Target, a DUF7674 domain-containing protein from Elizabethkingia meningoseptica: MMHDKMVKINKKVATEYLKIFYPTIRTEITQLSTGNNFAGIMQAIINHMKLLLKESGVSIISYHMKSMEWLYRNGNSYIKDMIENLFIRSFESLKKLCEHQQWETLYQYIPVKFQEIHLEQIRQDELIINKG

Starting nanobody, numbered sequentially along its chain: QVQLVESGGGLVQAGGSLRLSCAASGYTFSINFYGWYRQAPGKERELVAGIFVESGTTYYADSVKGRFTISRDNAKNTVYLQMNSLKPEDTAVYYCAALRFNPGFSEYWGQGTQVTVSS

The two are predicted to dock like this:
Amino acid sequence: MMHDKMVKINKKVATEYLKIFYPTIRTEITQLSTGNNFAGIMQAIINHMKLLLKESGVSIISYHMKSMEWLYRNGNSYIKDMIENLFIRSFESLKKLCEHQQWETLYQYIPVKFQEIHLEQIRQDELIINKG
Amino acid sequence: QVQLVESGGGLVQAGGSLRLSCAASGYTFSINFYGWYRQAPGKERELVAGIFVESGTTYYADSVKGRFTISRDNAKNTVYLQMNSLKPEDTAVYYCAALRFNPGFSEYWGQGTQVTVSS
């Protein structure tokens, strides 16, 4: 099946979007962008999200989920892959930062599409472990 | 609250031009991004052009590059989509959208305007 990457936003446009959305880390995003390091930008955003969770609590996560869901919806296959393999993969480490009740609340902010992707990642990881 | 009202759609022959307008009203001070989306029957809605308010940076889908131009009139709070060299494949309902971030995330949509390109 051919990918329809021709009608979706690329990493340059995604970077501009992320700089505007995350003004407190804009300098770090800009520096990583200069080095053409989009994976580093995603990691910086994940680290920022975890810091805000510790400092400000669960409700801040809604902001990050909405931002990433928009980017996922409109992004090309590269952007989608980065969100799946970095941002969504980070949910397990995010869960470890939460008490049980906190995680239950936070999970309600996770878009259904991201929940599905995350569950599939867990299932695939379990299959790999059982093989080896 | 933000209201977006599209206008300028209609029927046009292939090779023709149309200019769509999106008038923004209400609490528009902190809008960060305007986009034009389109949705053809049986297809998913797609972002075809966008403009970041602060930088003026523009985005175009590959299918419309060189034919469509997004622009903004700050004084009128109006965003335009100039569509040239129209093709039947451009037939769709066109929607204006706006994003406000910092803080939070808000997405506003117009009701859409029909563009029909006949061969």
């Amino acid at each position: 099946m051919m990918h329809d990457k021709m009608v979706k936003i690329n990493k340059k446009v995604a970077t501009e979007y992320l700089k505007i959305f995350y003004p407190t880390i804009r300098t770090e995003i800009t520096q990583l962008s200069t080095g053409n390091n989009f994976a580093g930008i995603m990691q910086a955003i994940i680290n920022h999200m975890k810091l805000l969770l510790k400092e400000s609590g669960v409700s801040i996560i809604s902001y990050h989920m909405k931002s990433m869901e928009w980017l996922y919806r409109n992004g090309n296959s590269y952007i989608k892959d980065m969100i799946e393999n970095l941002f969504i993969r980070s949910f397990e480490s995010l869960k470890k930062l939460c008490e049980h009740q906190q995680w239950e609340t936070l999970y309600q902010y996770i878009p259904v599409k991201f929940q599905e992707i995350h569950l599939e990642q867990i299932r695939q990881d379990e299959l790999i472990i059982n093989k080896g | 609250q933000v209201q977006l009202v599209e206008s300028g759609g209609g029927l046009v022959q292939a090779g023709g031009s149309l200019r769509l307008s999106c008038a923004a009203s209400g609490y528009t001070f902190s809008i960060n991004f305007y986009g034009w989306y389109r949705q053809a029957p049986g297809k998913e809605r797609e972002l075809v052009a966008g403009i970041f308010v602060e930088s003026g940076t523009t985005y175009y889908a590959d299918s419309v590059k060189g034919r469509f131009t997004i622009s903004r009139d700050n004084a009128k709070n109006t965003v335009y989509l100039q569509m040239n060299s129209l093709k039947p494949e451009d037939t769709a309902v066109y929607y204006c959208a706006a994003l406000r971030f910092n803080p939070g995330f808000s997405e506003y949509w117009g009701q859409g305007t029909q563009v029909t390109v006949s061969s």

All structures and binding outcomes here are computer predictions, not measurements.

## Design 1

The starting nanobody, the first reference, receives T57R+L99Y+G104I. L99 in CDR3 rests against target W70, while T57 in CDR2 grazes target E16 and G104 grazes target F21 and Y63.

The design is predicted to bind far worse. R57 forms a salt bridge with target E16, Y99 still meets W70, and I104 packs against Y63, so the contacts do not explain the loss. The mutations are dropped.

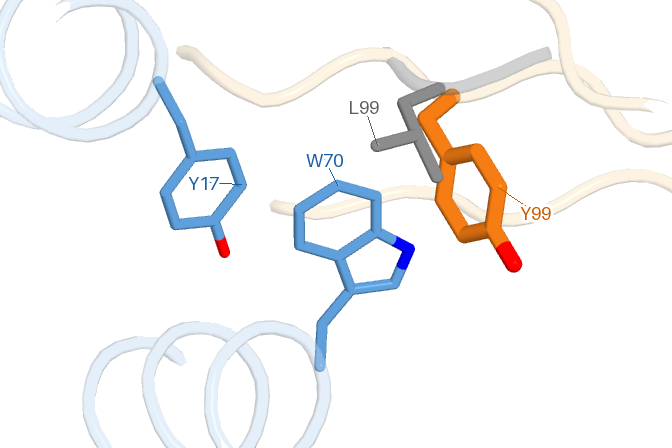
L99Y beside target Y17 and W70, with the old side chain gray, the new one orange and target residues blue. Dashes in these pictures mark polar contacts in a single prediction; the text goes by what most predictions agree on, which may be fewer bonds.

## Design 2

F101V+N102W+F105L alters CDR3. F101 lies against target Y17, I20 and F21, and F105 against target F21, K66, S67 and W70. N102 has no consistent partner.

These mutations are predicted to destabilize the complex severely and are discarded. No reliable binding geometry emerges. Replacing both phenyl rings with smaller aliphatic groups probably leaves the target's hydrophobic surface poorly covered, although W102 may also contribute.

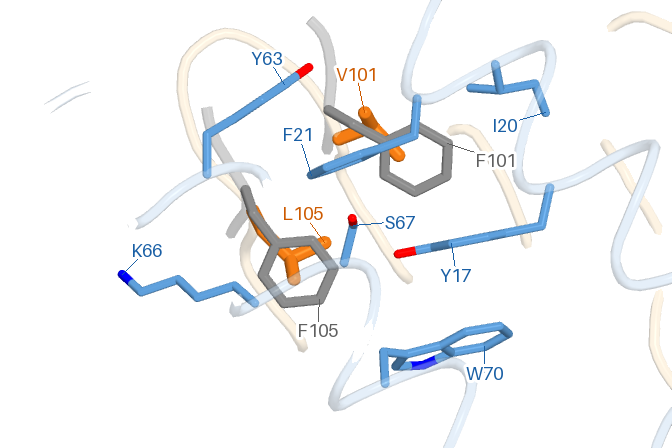
F105L and F101V among target Y17, I20, F21, K66, S67 and W70.

## Design 3

In T57D+Y59Q+G104F, the most engaged residue replaced is Y59, which hydrogen-bonds to the backbone of target V7 and K8 and packs against K8, I9 and V13. T57 and G104 only skim the target.

Predicted binding is much worse, and the reference stands. The nanobody cannot be placed with confidence. Glutamine may be a poor substitute for the broad tyrosine ring, and D57 could repel target E16.

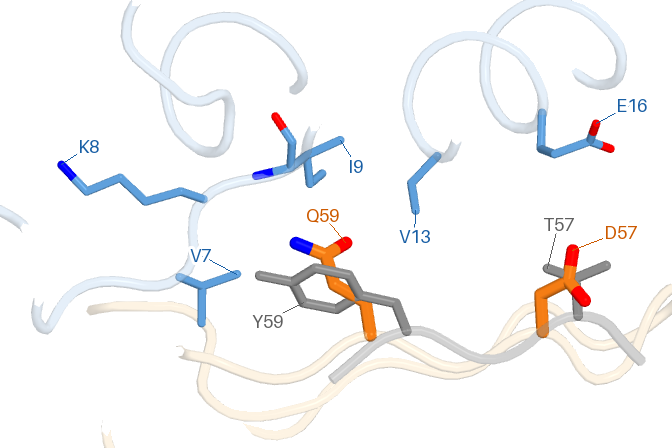
Y59Q and T57D with target V7, K8, I9, V13 and E16.

## Design 4

E54Q+T57D+N102G changes peripheral residues. E54 lightly touches target R26, T57 does the same at target E16, and N102 makes no lasting contact.

The set is predicted to destabilize the complex greatly and is not kept. With no dependable model of the interface, any explanation is tentative. The mutations remove a negative charge near the target's positive R26 and add one near its negative E16, while glycine may loosen CDR3.

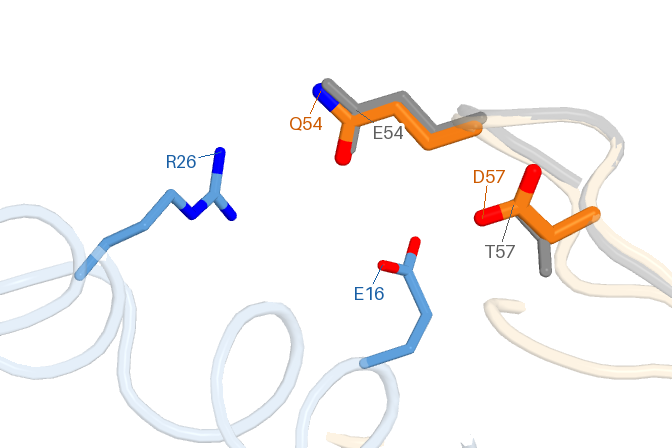
T57D and E54Q overlaid on the reference pose, near target E16 and R26.

## Design 5

T57D+L99Y+N102G recombines earlier mutations. Of the residues replaced, only L99 is firmly seated, on target W70, while T57 brushes target E16.

This design is predicted to bind far worse and is set aside. Y99 stays on target W70, D57 remains at the edge of E16, and G102 grazes F21 and Y63, but the nanobody shifts. F101 gains target W70, whereas F52 and S55 lose their packing and hydrogen bond, respectively, with E16, and F105 loses S67. Extra bulk at 99 or charge repulsion at 57 could drive the movement.

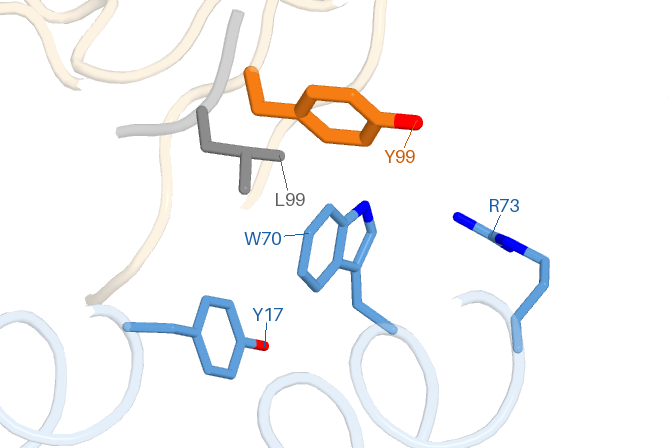
L99Y with target Y17, W70 and R73.

## Design 6

N32K+T57V+F101W places a mutation in each CDR. N32 contacts target I20, T57 skims E16, and F101 covers Y17, I20 and F21.

The combination is predicted to stabilize the complex and becomes the reference. K32 spans target I20 and F21, while V57 still only skims E16. W101 keeps target F21 and trades Y17 and I20 for P23, I60, Y63 and H64. Binder L99 also picks up F21. The longer side chains plausibly enclose this aromatic target residue more fully, though no single mutation can be credited.

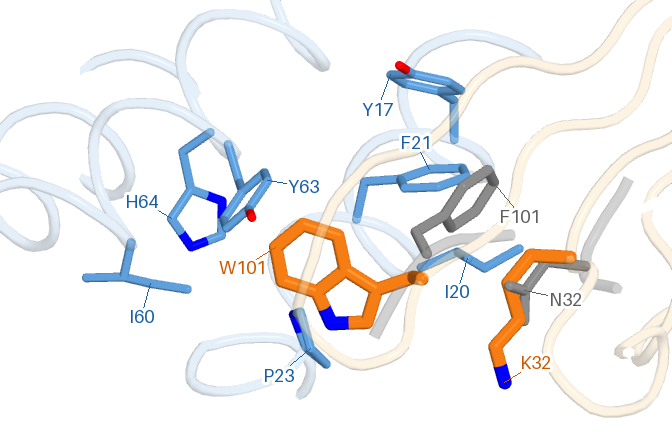
F101W and N32K amid target Y17, I20, F21, P23, I60, Y63 and H64.

## Design 7

F33D+S55G+G104F is applied to the new reference. F33 in CDR1 leans on target W70, whereas S55 and G104 make glancing contact with target E16 and Y63, respectively.

Much worse binding is predicted, so the reference is unchanged. The bound arrangement is uncertain. A likely cost is the exchange of a phenyl ring beside the target's tryptophan for a carboxylate, which is expensive to remove from water.

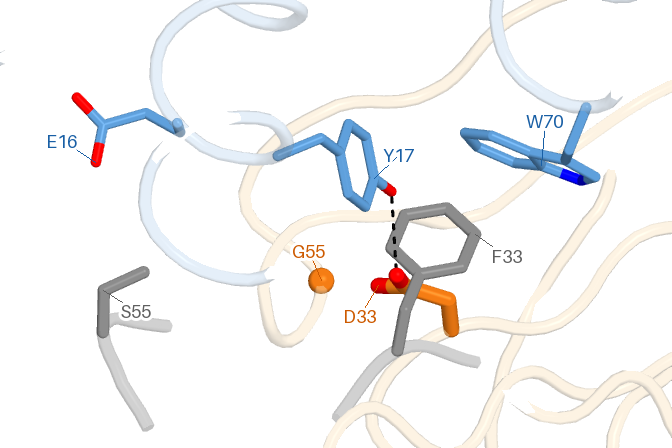
F33D and S55G with target E16, Y17 and W70.

## Design 8

F52Y+L99F+E107D makes chemically conservative exchanges. F52 sits on target V13, E16, Y17 and I20, and L99 on target Y17, F21 and W70. E107 forms a salt bridge with target R73.

The mutations are predicted to destabilize the complex markedly and are dropped. No trustworthy placement is found. The added hydroxyl at 52 and ring at 99 may crowd closely fitted sites, and the shorter aspartate may not reach target R73.

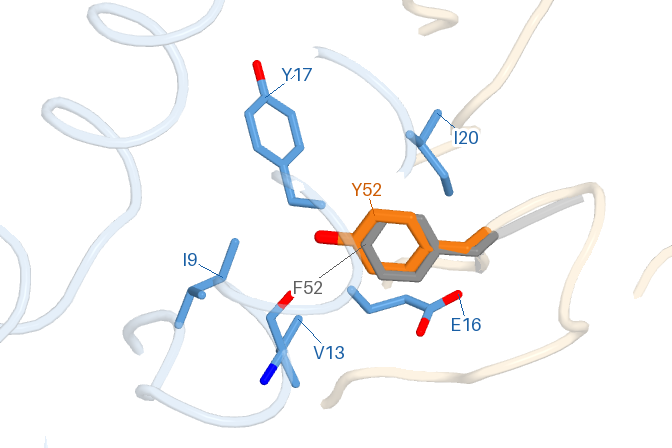
F52Y superimposed on the reference pose, with target I9, V13, E16, Y17 and I20.

## Design 9

K32R+F52Q+P103I replaces K32, which lies along target I20 and F21, and F52, which covers the target helix from V13 to I20. P103 only brushes target I60 and Y63.

The resulting nanobody is predicted to bind far worse and is not carried forward. Its new contacts cannot be assigned reliably. Polar, flexible glutamine probably suits the largely nonpolar helix face less well than phenylalanine, and losing proline may change the shape of CDR3.

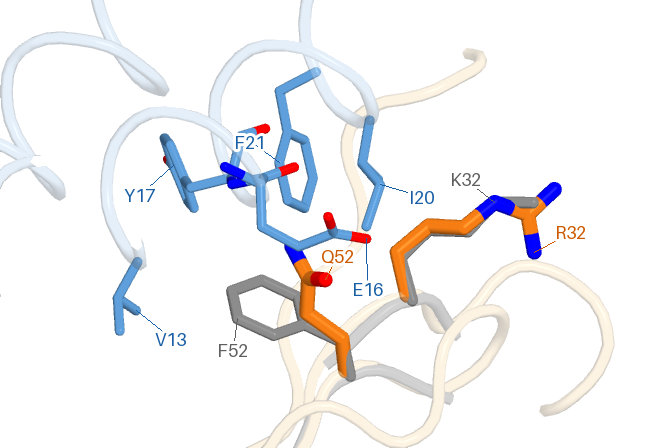
F52Q and K32R laid over the reference pose, with target V13, E16, Y17, I20 and F21.

## Design 10

T58V+L99A+P103M involves L99, which bridges target Y17, F21 and W70. T58 has no regular target partner, and P103 is marginal to target I60 and Y63.

A large destabilization of the complex is predicted, and the reference holds. The binding mode is unresolved. Alanine could leave a cavity among the target's aromatic rings, although removing the loop's proline is again a competing explanation.

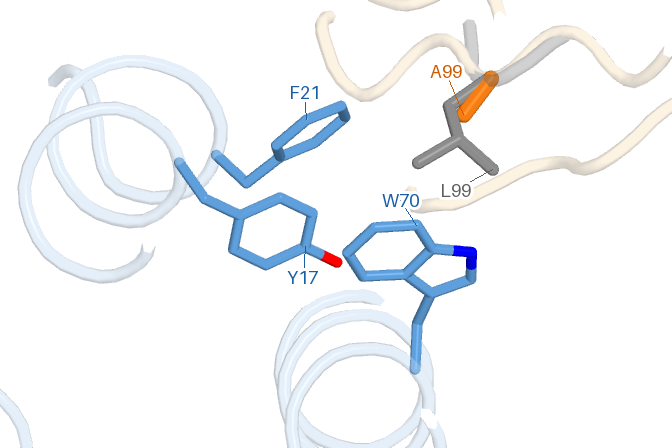
L99A placed on the reference pose, facing target Y17, F21 and W70.

## Design 11

L99F+R100W+F105M is confined to CDR3. L99 touches target Y17, F21 and W70, R100 grazes F21, and F105 nestles among F21, Y63, K66, S67 and W70.

This variant is predicted to bind much worse and is discarded. It yields no well-defined complex. Although all the new residues are hydrophobic, they redistribute bulk across the loop, which suggests that this surface selects for shape as well as nonpolar character.

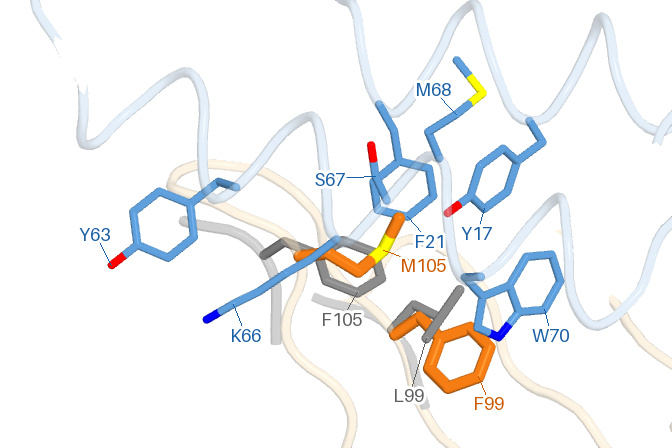
F105M and L99F overlaid on the reference pose, with target Y17, F21, Y63, K66, S67 and W70.

## Design 12

S55Y+Y59W+W101I enlarges side chains in CDR2 and shrinks one in CDR3. S55 skims target E16. Y59 hydrogen-bonds to the target backbone at V7 and K8 and rests on K8, I9 and V13, while W101 contacts target F21, P23, I60, Y63 and H64.

Predicted binding is essentially unchanged, and the reference is retained. Y55 packs against target I20 and hydrogen-bonds to R26. W59 preserves the packing but not the backbone bonds, and I101 holds only target F21 and Y63. Binder F33 gains target F21 as F52 loses E16. Gains and losses may cancel, or the lost contacts may matter little.

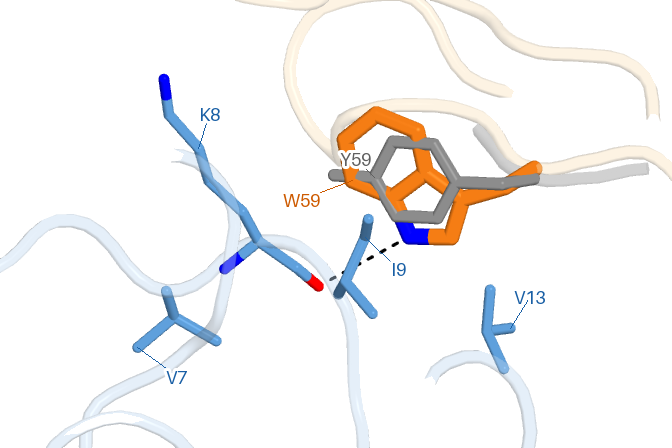
Y59W against target V7, K8, I9 and V13.

## Design 13

In F52L+S55H+E107L, F52 starts out against target V13, E16, Y17 and I20. S55 is at the fringe of target E16, and E107 pairs with R73.

Together the mutations are predicted to destabilize the complex severely, and none is kept. The nanobody's position is too uncertain to read contacts from. Leucine at 107 cannot form a salt bridge, and at 52 it probably covers less of the helix than a flat ring does.

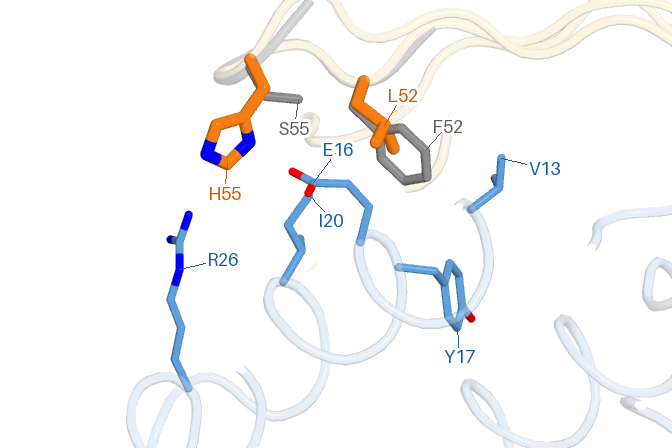
F52L and S55H superimposed on the reference pose, near target V13, E16, Y17, I20 and R26.

## Design 14

S55T+R100A+W101K replaces the tryptophan that spreads across target F21, P23, I60, Y63 and H64. S55 and R100 have only slight contact, with target E16 and F21, respectively.

The design is predicted to bind better and takes over as the reference. T55 both packs against and hydrogen-bonds to target E16, A100 still grazes F21, and K101 lies on P23 and Y63. Binder F105 additionally reaches target Y17. Threonine's branching may hold its hydroxyl toward the carboxylate, while lysine offers a nonpolar stem with a tip that can stay solvated. The individual contributions cannot be separated.

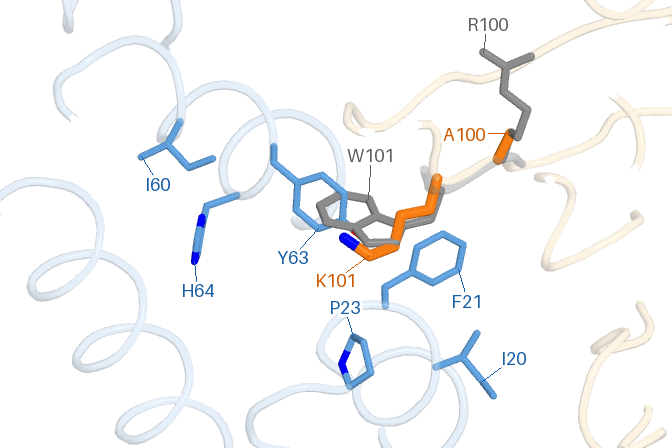
W101K and R100A with target I20, F21, P23, I60, Y63 and H64.

## Design 15

K32N+T55S+K101F restores the starting residues at these positions. In the reference, K32 meets target I20 and F21, T55 hydrogen-bonds to E16, and K101 contacts P23 and Y63.

Binding is predicted to be far worse, so the reversions are dropped. N32 still touches target I20 and F21, but S55 loses its hydrogen bond, and F101 rests on F21 instead of P23 and Y63. The reference's advantage thus appears to depend on some combination of K32, T55 and K101, since V57 and A100 alone do not sustain it.

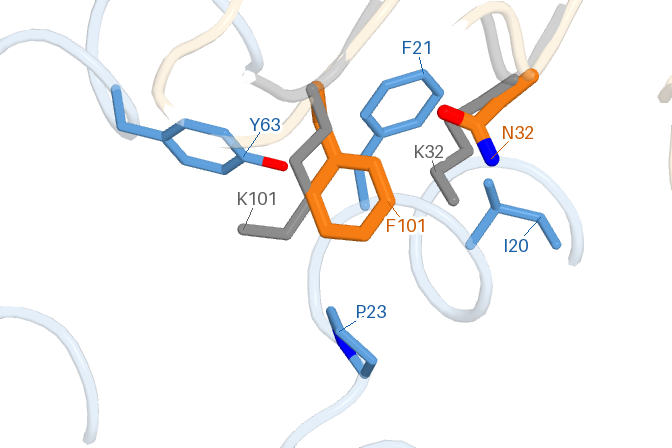
K101F and K32N beside target I20, F21, P23 and Y63.

## Design 16

K32T+Y59F+F105N alters K32, on target I20 and F21, and Y59, which hydrogen-bonds to the backbone of target V7 and contacts K8, I9 and V13. F105 is surrounded by target Y17, F21, Y63, K66, S67 and W70.

The mutations are predicted to destabilize the complex greatly and are not adopted. T32 loses target F21, and F59 retains only I9 and V13. N105 hydrogen-bonds to target S67 but gives up Y17 and W70. Elsewhere, binder T55 loses target E16 and K101 loses Y63, while new hydrogen bonds join K101 to the backbone of target I20 and the G104 backbone to target K66. These polar gains apparently cannot offset the lost packing and CDR2 hydrogen bonds.

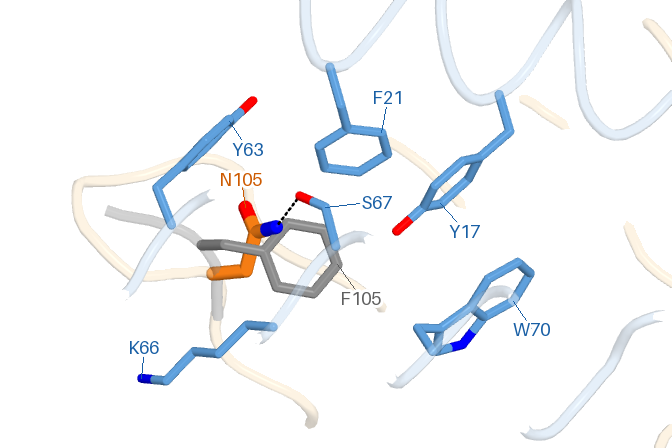
F105N among target Y17, F21, Y63, K66, S67 and W70.

## Final design and target preferences

The best overall is design 14: QVQLVESGGGLVQAGGSLRLSCAASGYTFSIKFYGWYRQAPGKERELVAGIFVETGVTYYADSVKGRFTISRDNAKNTVYLQMNSLKPEDTAVYYCAALAKNPGFSEYWGQGTQVTVSS

It carries N32K+S55T+T57V+R100A+F101K and is predicted to bind far better than the starting nanobody, with a confidently modelled interface.

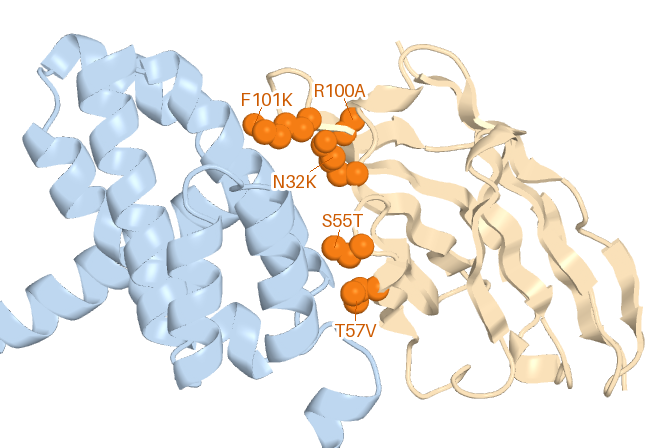
The whole final complex, with the target pale blue, the binder pale orange and side chains that differ from the start as orange spheres.

The predictions favor a closely fitted hydrophobic core over target Y17, F21 and W70, built from phenylalanine at binder positions 33 and 105 and leucine at 99. The framework supports it, with L47 against target I9 and W70, and Y37 hydrogen-bonded to W70 and N74. In CDR2, they favor phenylalanine at 52 on the target helix and an aromatic ring at 59. Tyrosine there also bonds to the target backbone, though tryptophan is tolerated in one combination.

Around this core, the favored residues are polar or charged. T55 hydrogen-bonds to target E16, and E54 and E107 form salt bridges with target R26 and R73. Lysines at 32 and 101 pack against target I20 and F21, and P23 and Y63, respectively, while uncharged V57 sits beside target E16. Positions 55 and 101 accept the widest range of side chains.

Because mutations always come in groups, the cautions are inferences. The predictions argue against resizing L99, replacing F52 or F105, placing a charge at 33 or 57, and removing the glutamates that face the target's arginines. Added contacts alone do not ensure better predicted binding.